Mutating a minibinder against a bacterial response regulator

The surface that this binder covers, on a response regulator from Alphaproteobacteria, centres on a helix with exposed methionine and leucine side chains. Acidic residues border this nonpolar patch, and neighbouring loops add a tyrosine and a stretch of lysine, proline, phenylalanine and arginine.

Target sequence: MTDKPSLEGMRVLVVEDEMMVSMLIEDMLADLGCTVVGPASRLDEAIALAKEADLDCAVLDVNLGGQPIFPLADLLRERGAPFAFATGYGDAGLREVDRGSPVLQKPFREGDLARVLGELRAAAA

Starting design, a 93-residue minibinder: SREEAVRGLRAHLARPARRAFAISAEYGLSEEQTEDLFVDLFDKALDEVIRNPRRFGLTEDDVREIRRLKKALPKRDAVQAIFQVAARILRRQ

Here is the predicted structure of the unmutated complex.
Amino acid sequence: MTDKPSLEGMRVLVVEDEMMVSMLIEDMLADLGCTVVGPASRLDEAIALAKEADLDCAVLDVNLGGQPIFPLADLLRERGAPFAFATGYGDAGLREVDRGSPVLQKPFREGDLARVLGELRAAAA
Amino acid sequence: SREEAVRGLRAHLARPARRAFAISAEYGLSEEQTEDLFVDLFDKALDEVIRNPRRFGLTEDDVREIRRLKKALPKRDAVQAIFQVAARILRRQ
């Protein structure tokens, strides 16, 4: 039995309000063979997608245009959908309940994203 | 094909972001410095796109709008506005 999970076909919800970062993540996910759900640039949009779309995991910007991401994190946790936080330069710390989720520190490379997604896929198994 | 043009446009316009993040990580740039670098790189990437509109699936109207925005606005504002235009082009299929 193999423990080398492929990222191909993973449906990843992307929640990011900065167009540069959103386009970057989409491009990296495409290279990794993943499917982008969203991207969503607002919290209400992201919550709607999290309730309605088929997804395997999510990448959540900690600072979504000044809106706290935590209501979405709580929803995903309730659904049993694993997720990671993307944190920016000097972003505020995470809540204690969120410390089990992987963190993708900006600036990041495709390899960093791939590693985080691998952790999320393993957590979902 | 149109699918190839859209993939090419997405990849081409994402390259500035990939490069800005890579340089930021290597040299420890601030967020503002990273954004400034991205703006400069994206502006240069746009020149290639508008010189090769059929390659990237742009209409003549798309090119005209991008050129107008580059002329009418300071570079940072132009890049932001043109990013929105690009997003609409990518969603058009």

All structures and effects on binding described here come from predicting and scoring complexes, not from measurement.

In the starting model, binder helix 1 places A17 against target M20 and L24, R18 among target D27, D31 and E110, and F21 between the target helix and the loop around target P107. Helix 2 brings F38 to target M20, and E31 and T34 to target Y89. From helix 4, F83 rests on target M19 and M23. Residues belong to the binder unless identified as the target's. Each round mutates the best design so far, called the parent, and is compared with it.

Round 1. L13T with L29Y ranks lower than the starting design. Position 13 in helix 1 only grazes target M23, and loop position 29 only grazes target Y89, both before and after mutation. The model even gains a hydrogen bond from the A22 backbone to target R109, so the contacts do not explain the decline. Neither mutation is kept.

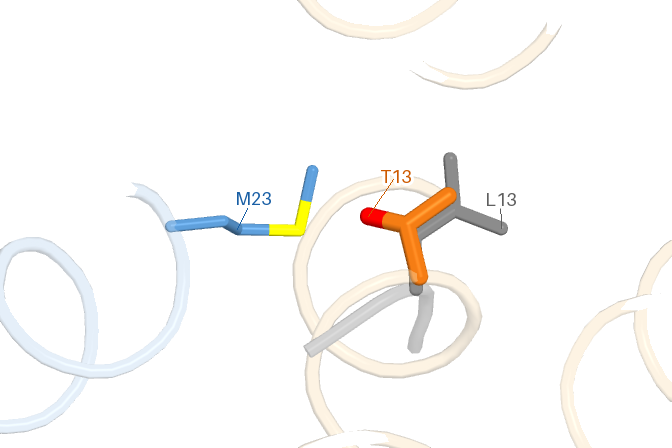
L13T near target M23, with the old side chain in gray, the new one in orange and target residues in blue. Throughout, dashed lines are the polar contacts of just the one model drawn; the description keeps to bonds found in a majority of the models.

Round 2. A25E with F83K ranks far lower, and the variant cannot be placed reliably on the target. In the parent, A25 lies against target P107 and F83 against target M19 and M23. Both mutations put a charge on a nonpolar surface, where giving up water is probably costly, though either could be the main cause. The parent stays.

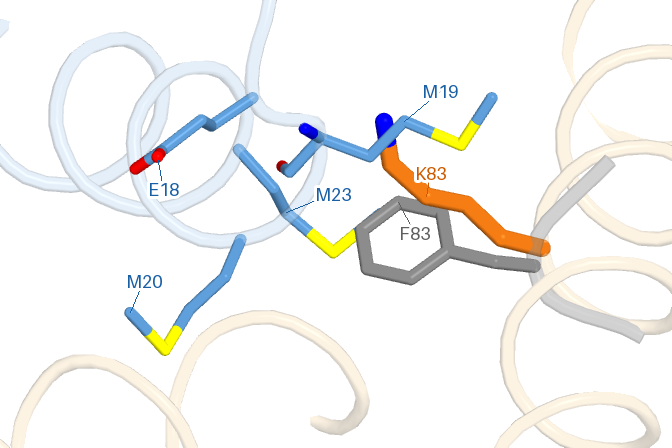
F83K overlaid on the parent's pose, with target E18, M19, M20 and M23.

Round 3. A5Q with F21Y is predicted to improve binding. Position 5 has no stable contact with the target in either form. Y21 keeps the phenylalanine's contacts with target M20, L24, K106, P107 and F108, losing the one with target V21. Tyrosine preserves the flat ring and adds a hydroxyl that may suit the partly polar surroundings, but no new hydrogen bond appears. Its location makes F21Y the likelier contributor, although the pair is not separated. Both mutations enter the new parent.

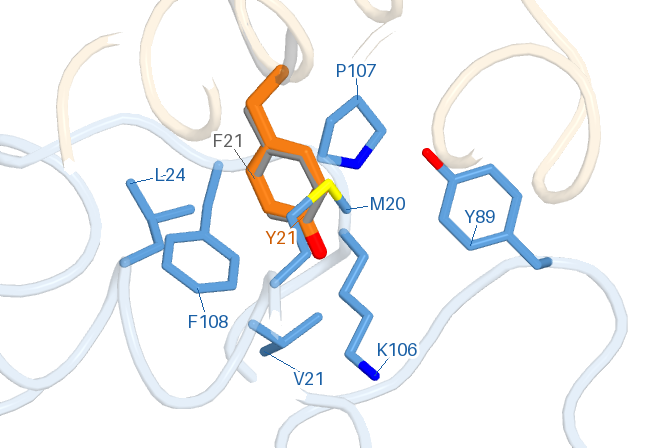
F21Y among target M20, V21, L24, Y89, K106, P107 and F108.

Round 4. With A14V and E31S, predicted affinity is lower. V14 keeps the alanine's contact with target D27 and also reaches target M23. The short S31, however, only brushes target G88 and Y89, whereas glutamate lies against that tyrosine. The hydrogen bond from S24 to target Y89 disappears, as does the contact of F42 with target M23. These losses may outweigh both the valine's added packing and the easing of a like-charge approach between E35 and target E18. The pair is dropped.

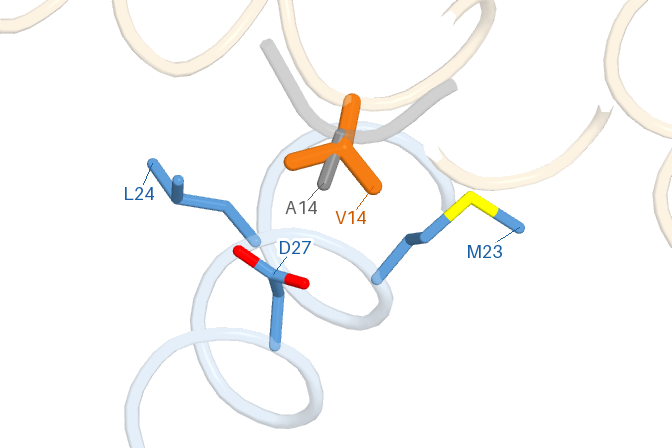
A14V beside target M23, L24 and D27.

Round 5. A11Q with F38L is predicted to impair binding. Position 11 remains at the fringe of target D27. F38 spans target M19 and M20 in the parent, while L38 reaches only the latter. V79 and F83 gain contact with target M20, but Y21 loses it and F42 leaves target M23. The rearranged packing may fit the methionines less well, and the parent is retained.

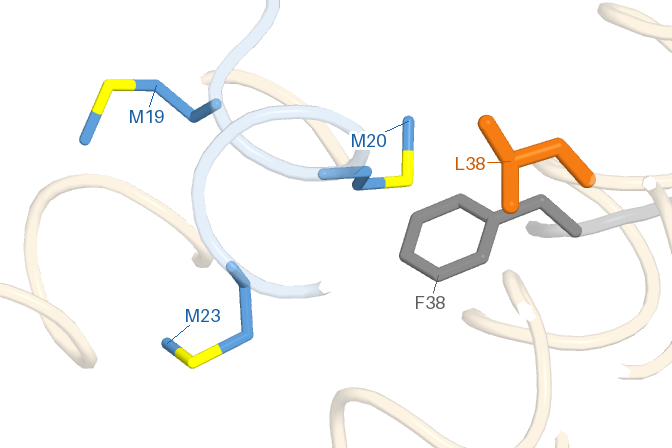
F38L with target M19, M20 and M23.

Round 6. L13F with A17S ranks far lower, with no dependable binding pose. The parent's L13 hardly meets target M23, while the methyl group of A17 sits against target M20 and L24. Serine would bring a hydroxyl into this greasy spot and favors a helix less than alanine does, and phenylalanine may be too bulky at position 13. The effects cannot be told apart, and both mutations are discarded.

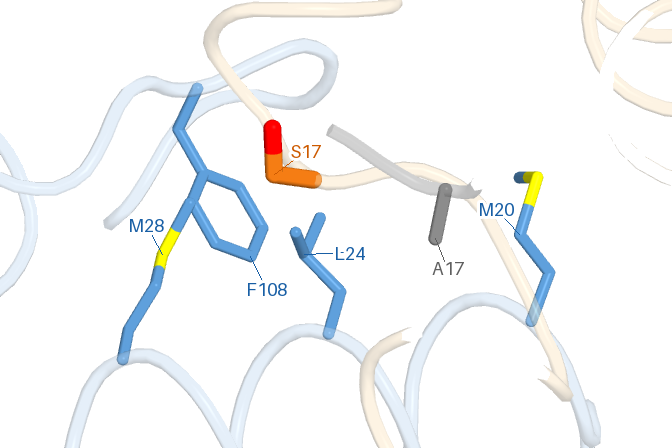
A17S overlaid on the parent's pose, with target M20, L24, M28 and F108.

Round 7. R10V and A17M together lower the predicted affinity. V10 meets target M23 and E26, where arginine only skims target D27, and M17 touches the same target M20 and L24 as alanine. Helix 4 gains contacts with target M19 and M20, but Y21 parts from target M20 and F42 from target M23. A long side chain at position 17 may push its neighbours out of place. The parent is unchanged.

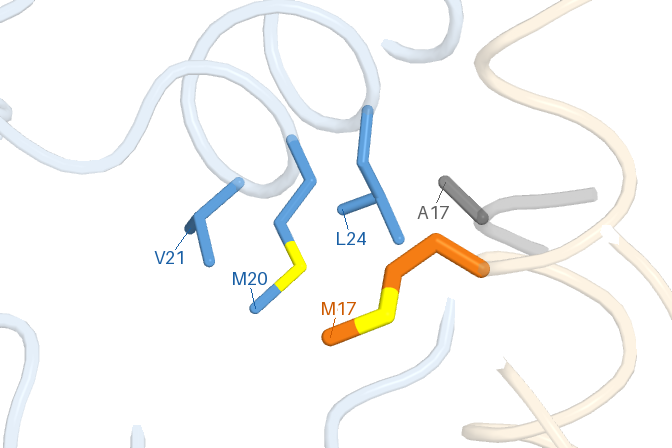
A17M facing target M20, V21 and L24.

Round 8. Y21I with F38P is predicted to impair binding severely, and no reliable complex emerges. Isoleucine removes the ring that links target M20 and L24 to target K106, P107 and F108. Proline removes the ring covering target M19 and M20 and, lacking a backbone amide hydrogen, may also distort helix 2. Either could account for the result, and neither is carried forward.

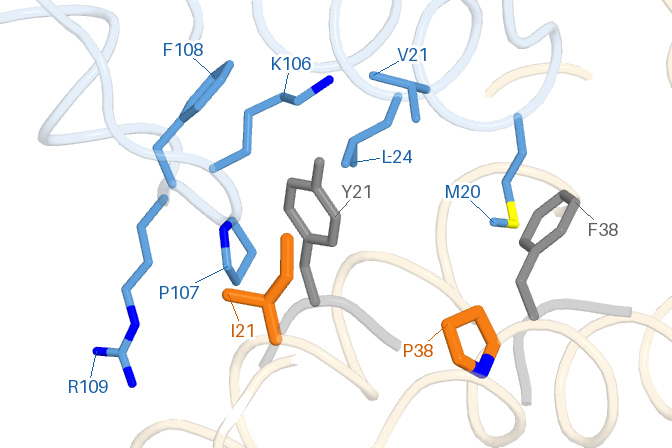
Y21I and F38P with target M20, V21, L24, K106, P107, F108 and R109.

Round 9. Y21A with F83Y ranks far below the parent, again without a trustworthy pose. Alanine is too short to fill the space that Y21 occupies between the target's helix and loop. F83Y is chemically milder, adding a hydroxyl to the ring that lies on target M19 and M23 in the parent. Both are set aside.

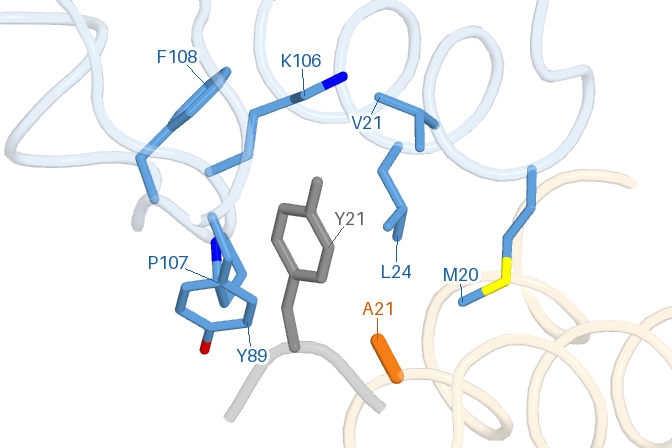
Y21A among target M20, V21, L24, Y89, K106, P107 and F108.

Round 10. F38W with F83Y leaves predicted affinity about the same. W38 holds target M20 but not target M19, Y83 keeps the contacts with target M19 and M23, and T34 gains a hydrogen bond to target Y89. Because F83Y is tolerated here, Y21A is the likelier cause of the large drop in round 9. With no clear gain, the parent stays.

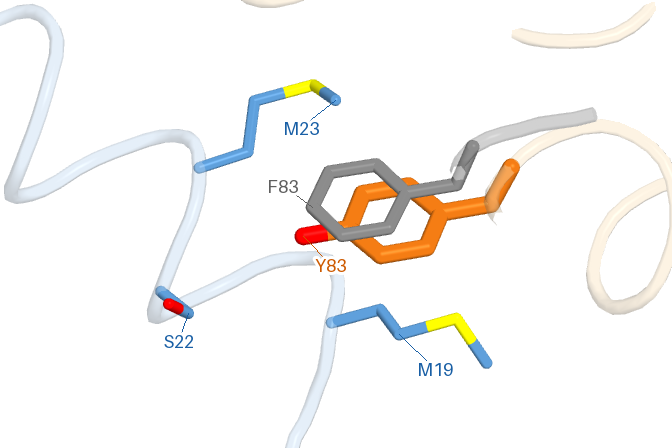
F83Y next to target M19, S22 and M23.

Round 11. R18Y with V79M ranks lower. R18 lies along target L24 and forms salt bridges with target D27, D31 and E110. Tyrosine contacts target L24, D27 and M28 and hydrogen bonds to that aspartate, but offers the acidic cluster no positive charge. S24 also loses contact with target P107. Position 79 stays marginal to target M19, so the missing salt bridges are the more plausible explanation. The variant is not kept.

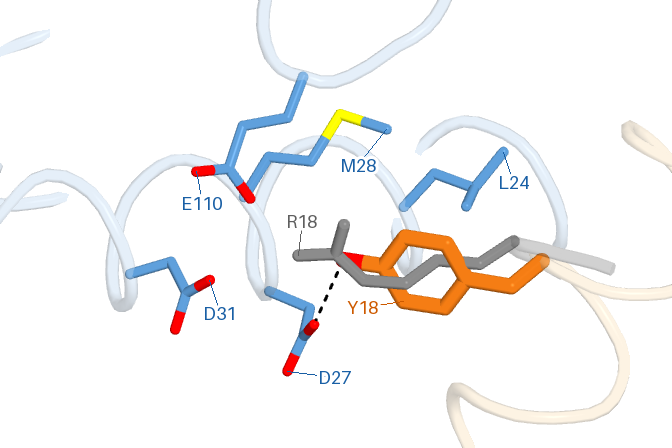
R18Y with target L24, D27, M28, D31 and E110.

Round 12. For R18A with A22G, predicted affinity is far lower, and the binder's placement becomes uncertain. Alanine can supply neither arginine's salt bridges nor the broad packing that tyrosine offers in their place. A22 scarcely reaches target R109, but a flexible glycine there may loosen helix 1 and add to the loss. The parent keeps R18 and A22.

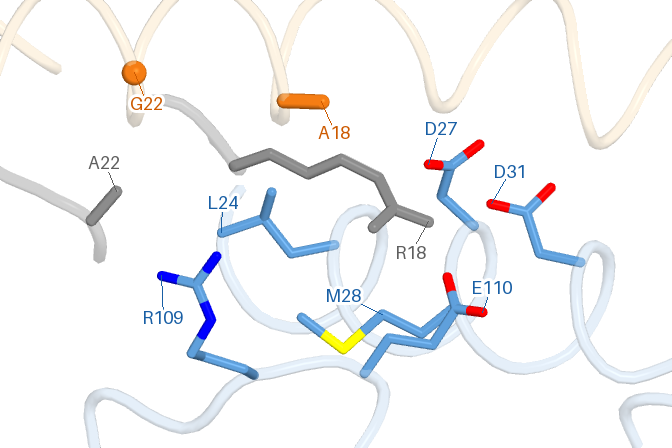
R18A and A22G with target L24, D27, M28, D31, R109 and E110.

Round 13. L29F with E31D is predicted to impair binding. In the parent, L29 grazes target Y89 and E31 rests against it, whereas neither replacement has a steady target contact. The hydrogen bond from S24 to target Y89 is lost too. Aspartate keeps the charge but is a carbon shorter, which, together with round 4, suggests that reach matters at position 31. As in that round, separating E35 from target E18 does not make up the difference, and the pair is dropped.

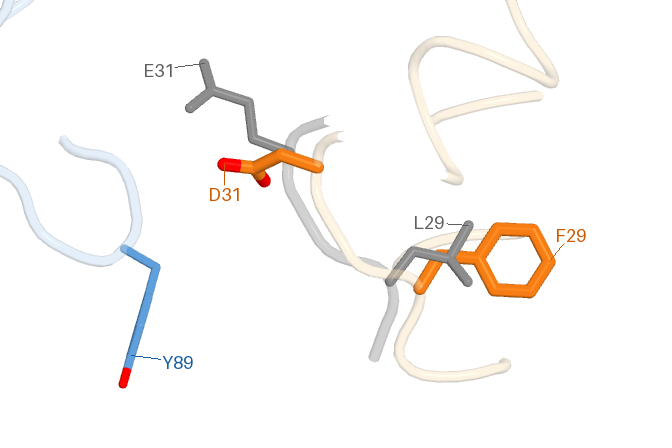
E31D and L29F around target Y89.

Round 14. F56Y with F83A ranks higher. Loop position 56 makes no lasting target contact before or after. A83 still touches target M19 but gives up target M23, while T34 gains a hydrogen bond to target Y89 and R91 a salt bridge with target E26. Removing the large ring may let the binder settle into these polar contacts, although an indirect effect of F56Y cannot be excluded. This variant becomes the parent.

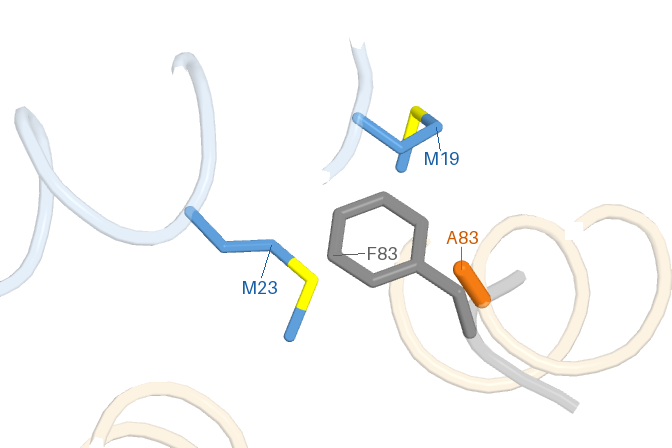
F83A beside target M19 and M23.

Round 15. S24D with A87M ranks about level with the new parent. D24 keeps serine's hydrogen bond to target Y89 and its contact with target P107, and also leans on that tyrosine. M87 engages target M19 more fully than alanine, and L13 closes on target M23, but T34 loses its hydrogen bond to target Y89. Gains and losses seem to cancel, and the mutations are not adopted.

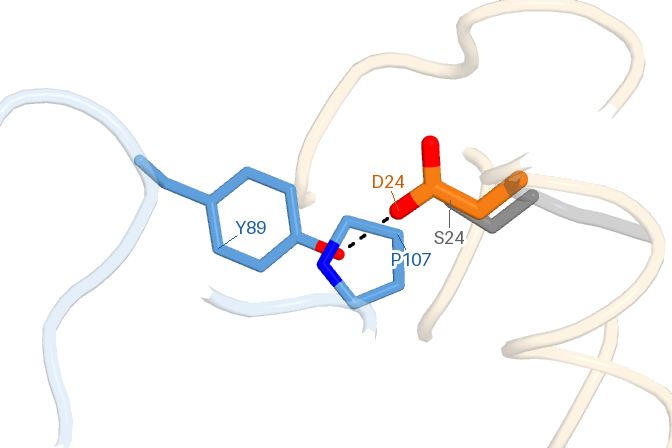
S24D with target Y89 and P107.

Round 16. L13F with E31L gives a much lower predicted affinity. Locally the changes look harmless: F13 makes fuller contact with target M23, and L31 stays on target Y89 while removing a negative charge near target E18. Elsewhere, however, Y21 loses target M20, F42 loses target M23, and T34 loses its hydrogen bond to target Y89. Both variants carrying L13F rank far lower, hinting that a ring here disturbs the fit, but neither isolates it. The parent stands.

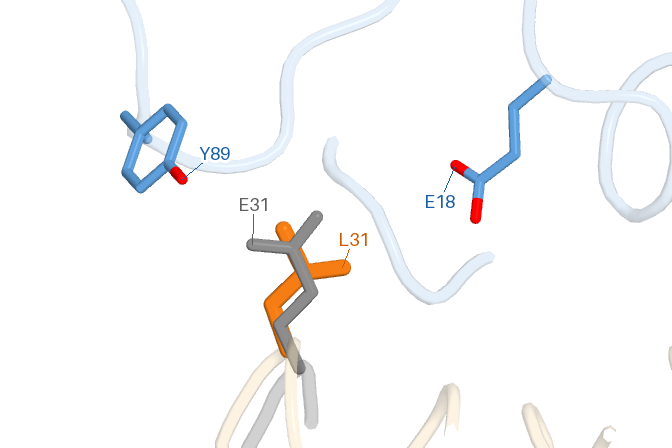
E31L near target E18 and Y89.

Round 17. R10F with F42M is predicted to impair binding greatly. F10 exchanges arginine's contact with target A30 for target M23, E26 and D27. M42 stays on target M23, as phenylalanine does, and the salt bridge from R91 to target E26 disappears. As in round 7, a nonpolar group replaces a positive one beside the target's acids, which is probably unfavorable, and a flexible methionine may also fill position 42 less well. Neither is kept.

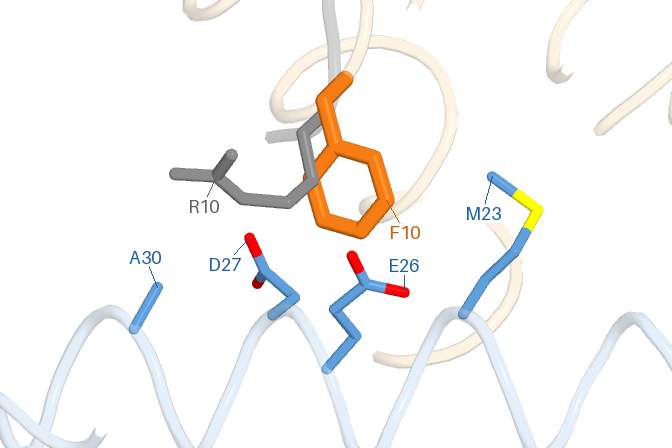
R10F with target M23, E26, D27 and A30.

Round 18. With A25M and F38I, predicted affinity is higher. The parent's A25 only skims target P107 and R109, whereas M25 lies across target P107, F108 and R109. I38 keeps the contact with target M20, which F42 and V79 now join as Y21 leaves it. L13 gains target M23, and E31 no longer sits close to the like-charged target E18. Fuller coverage of the loop by a long nonpolar side chain is a plausible reason for the gain, but repacking around I38 may contribute. Both are carried forward.

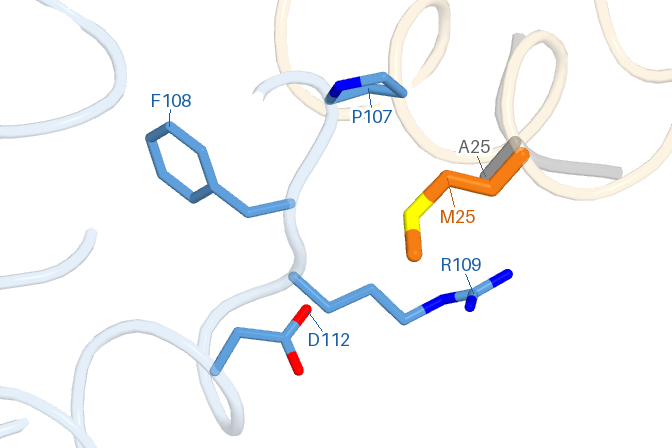
A25M with target P107, F108, R109 and D112.

The design from round 18 is the best overall and ranks far higher than the start. It carries A5Q, F21Y, A25M, F38I, F56Y and F83A, and its interface is predicted with confidence.

Final sequence: SREEQVRGLRAHLARPARRAYAISMEYGLSEEQTEDLIVDLFDKALDEVIRNPRRYGLTEDDVREIRRLKKALPKRDAVQAIAQVAARILRRQ

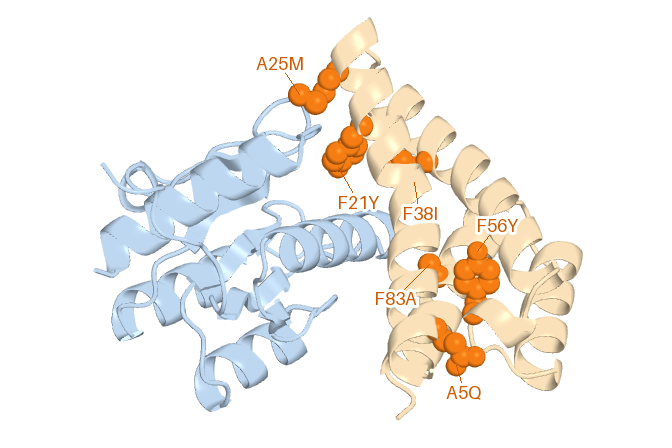
The whole final complex, with the target in pale blue, the binder in pale orange and side chains that differ from the start as orange spheres.

On helix 1, the predictions favor an aromatic ring at position 21, bridging target L24 and the loop around target P107, with a long nonpolar side chain at 25 extending along that loop. They favor arginine facing the acidic border: in the final model, R18 pairs with target D27, D31 and E110, and R10 with target E26. Position 17 appears best served by a small alanine against target L24.

Around target M19, M20 and M23, the favored arrangement is a close nonpolar fit from L13, I38, F42, V79 and a small A83. Q80 and Q84 also lie on target M19, and Q80 hydrogen bonds to the backbone of target D17. At target Y89, the preferred design combines the reach of E31 with a hydrogen bond from T34.

Because the mutations come in pairs, each single-position preference is an inference. The predictions argue against removing the ring at 21 or the positive charges at 10 and 18, shortening residue 31, and putting charges at 25 and 83. They also disfavor variants with added bulk at 13 or 17, serine at 17, or glycine or proline within the contacting helices.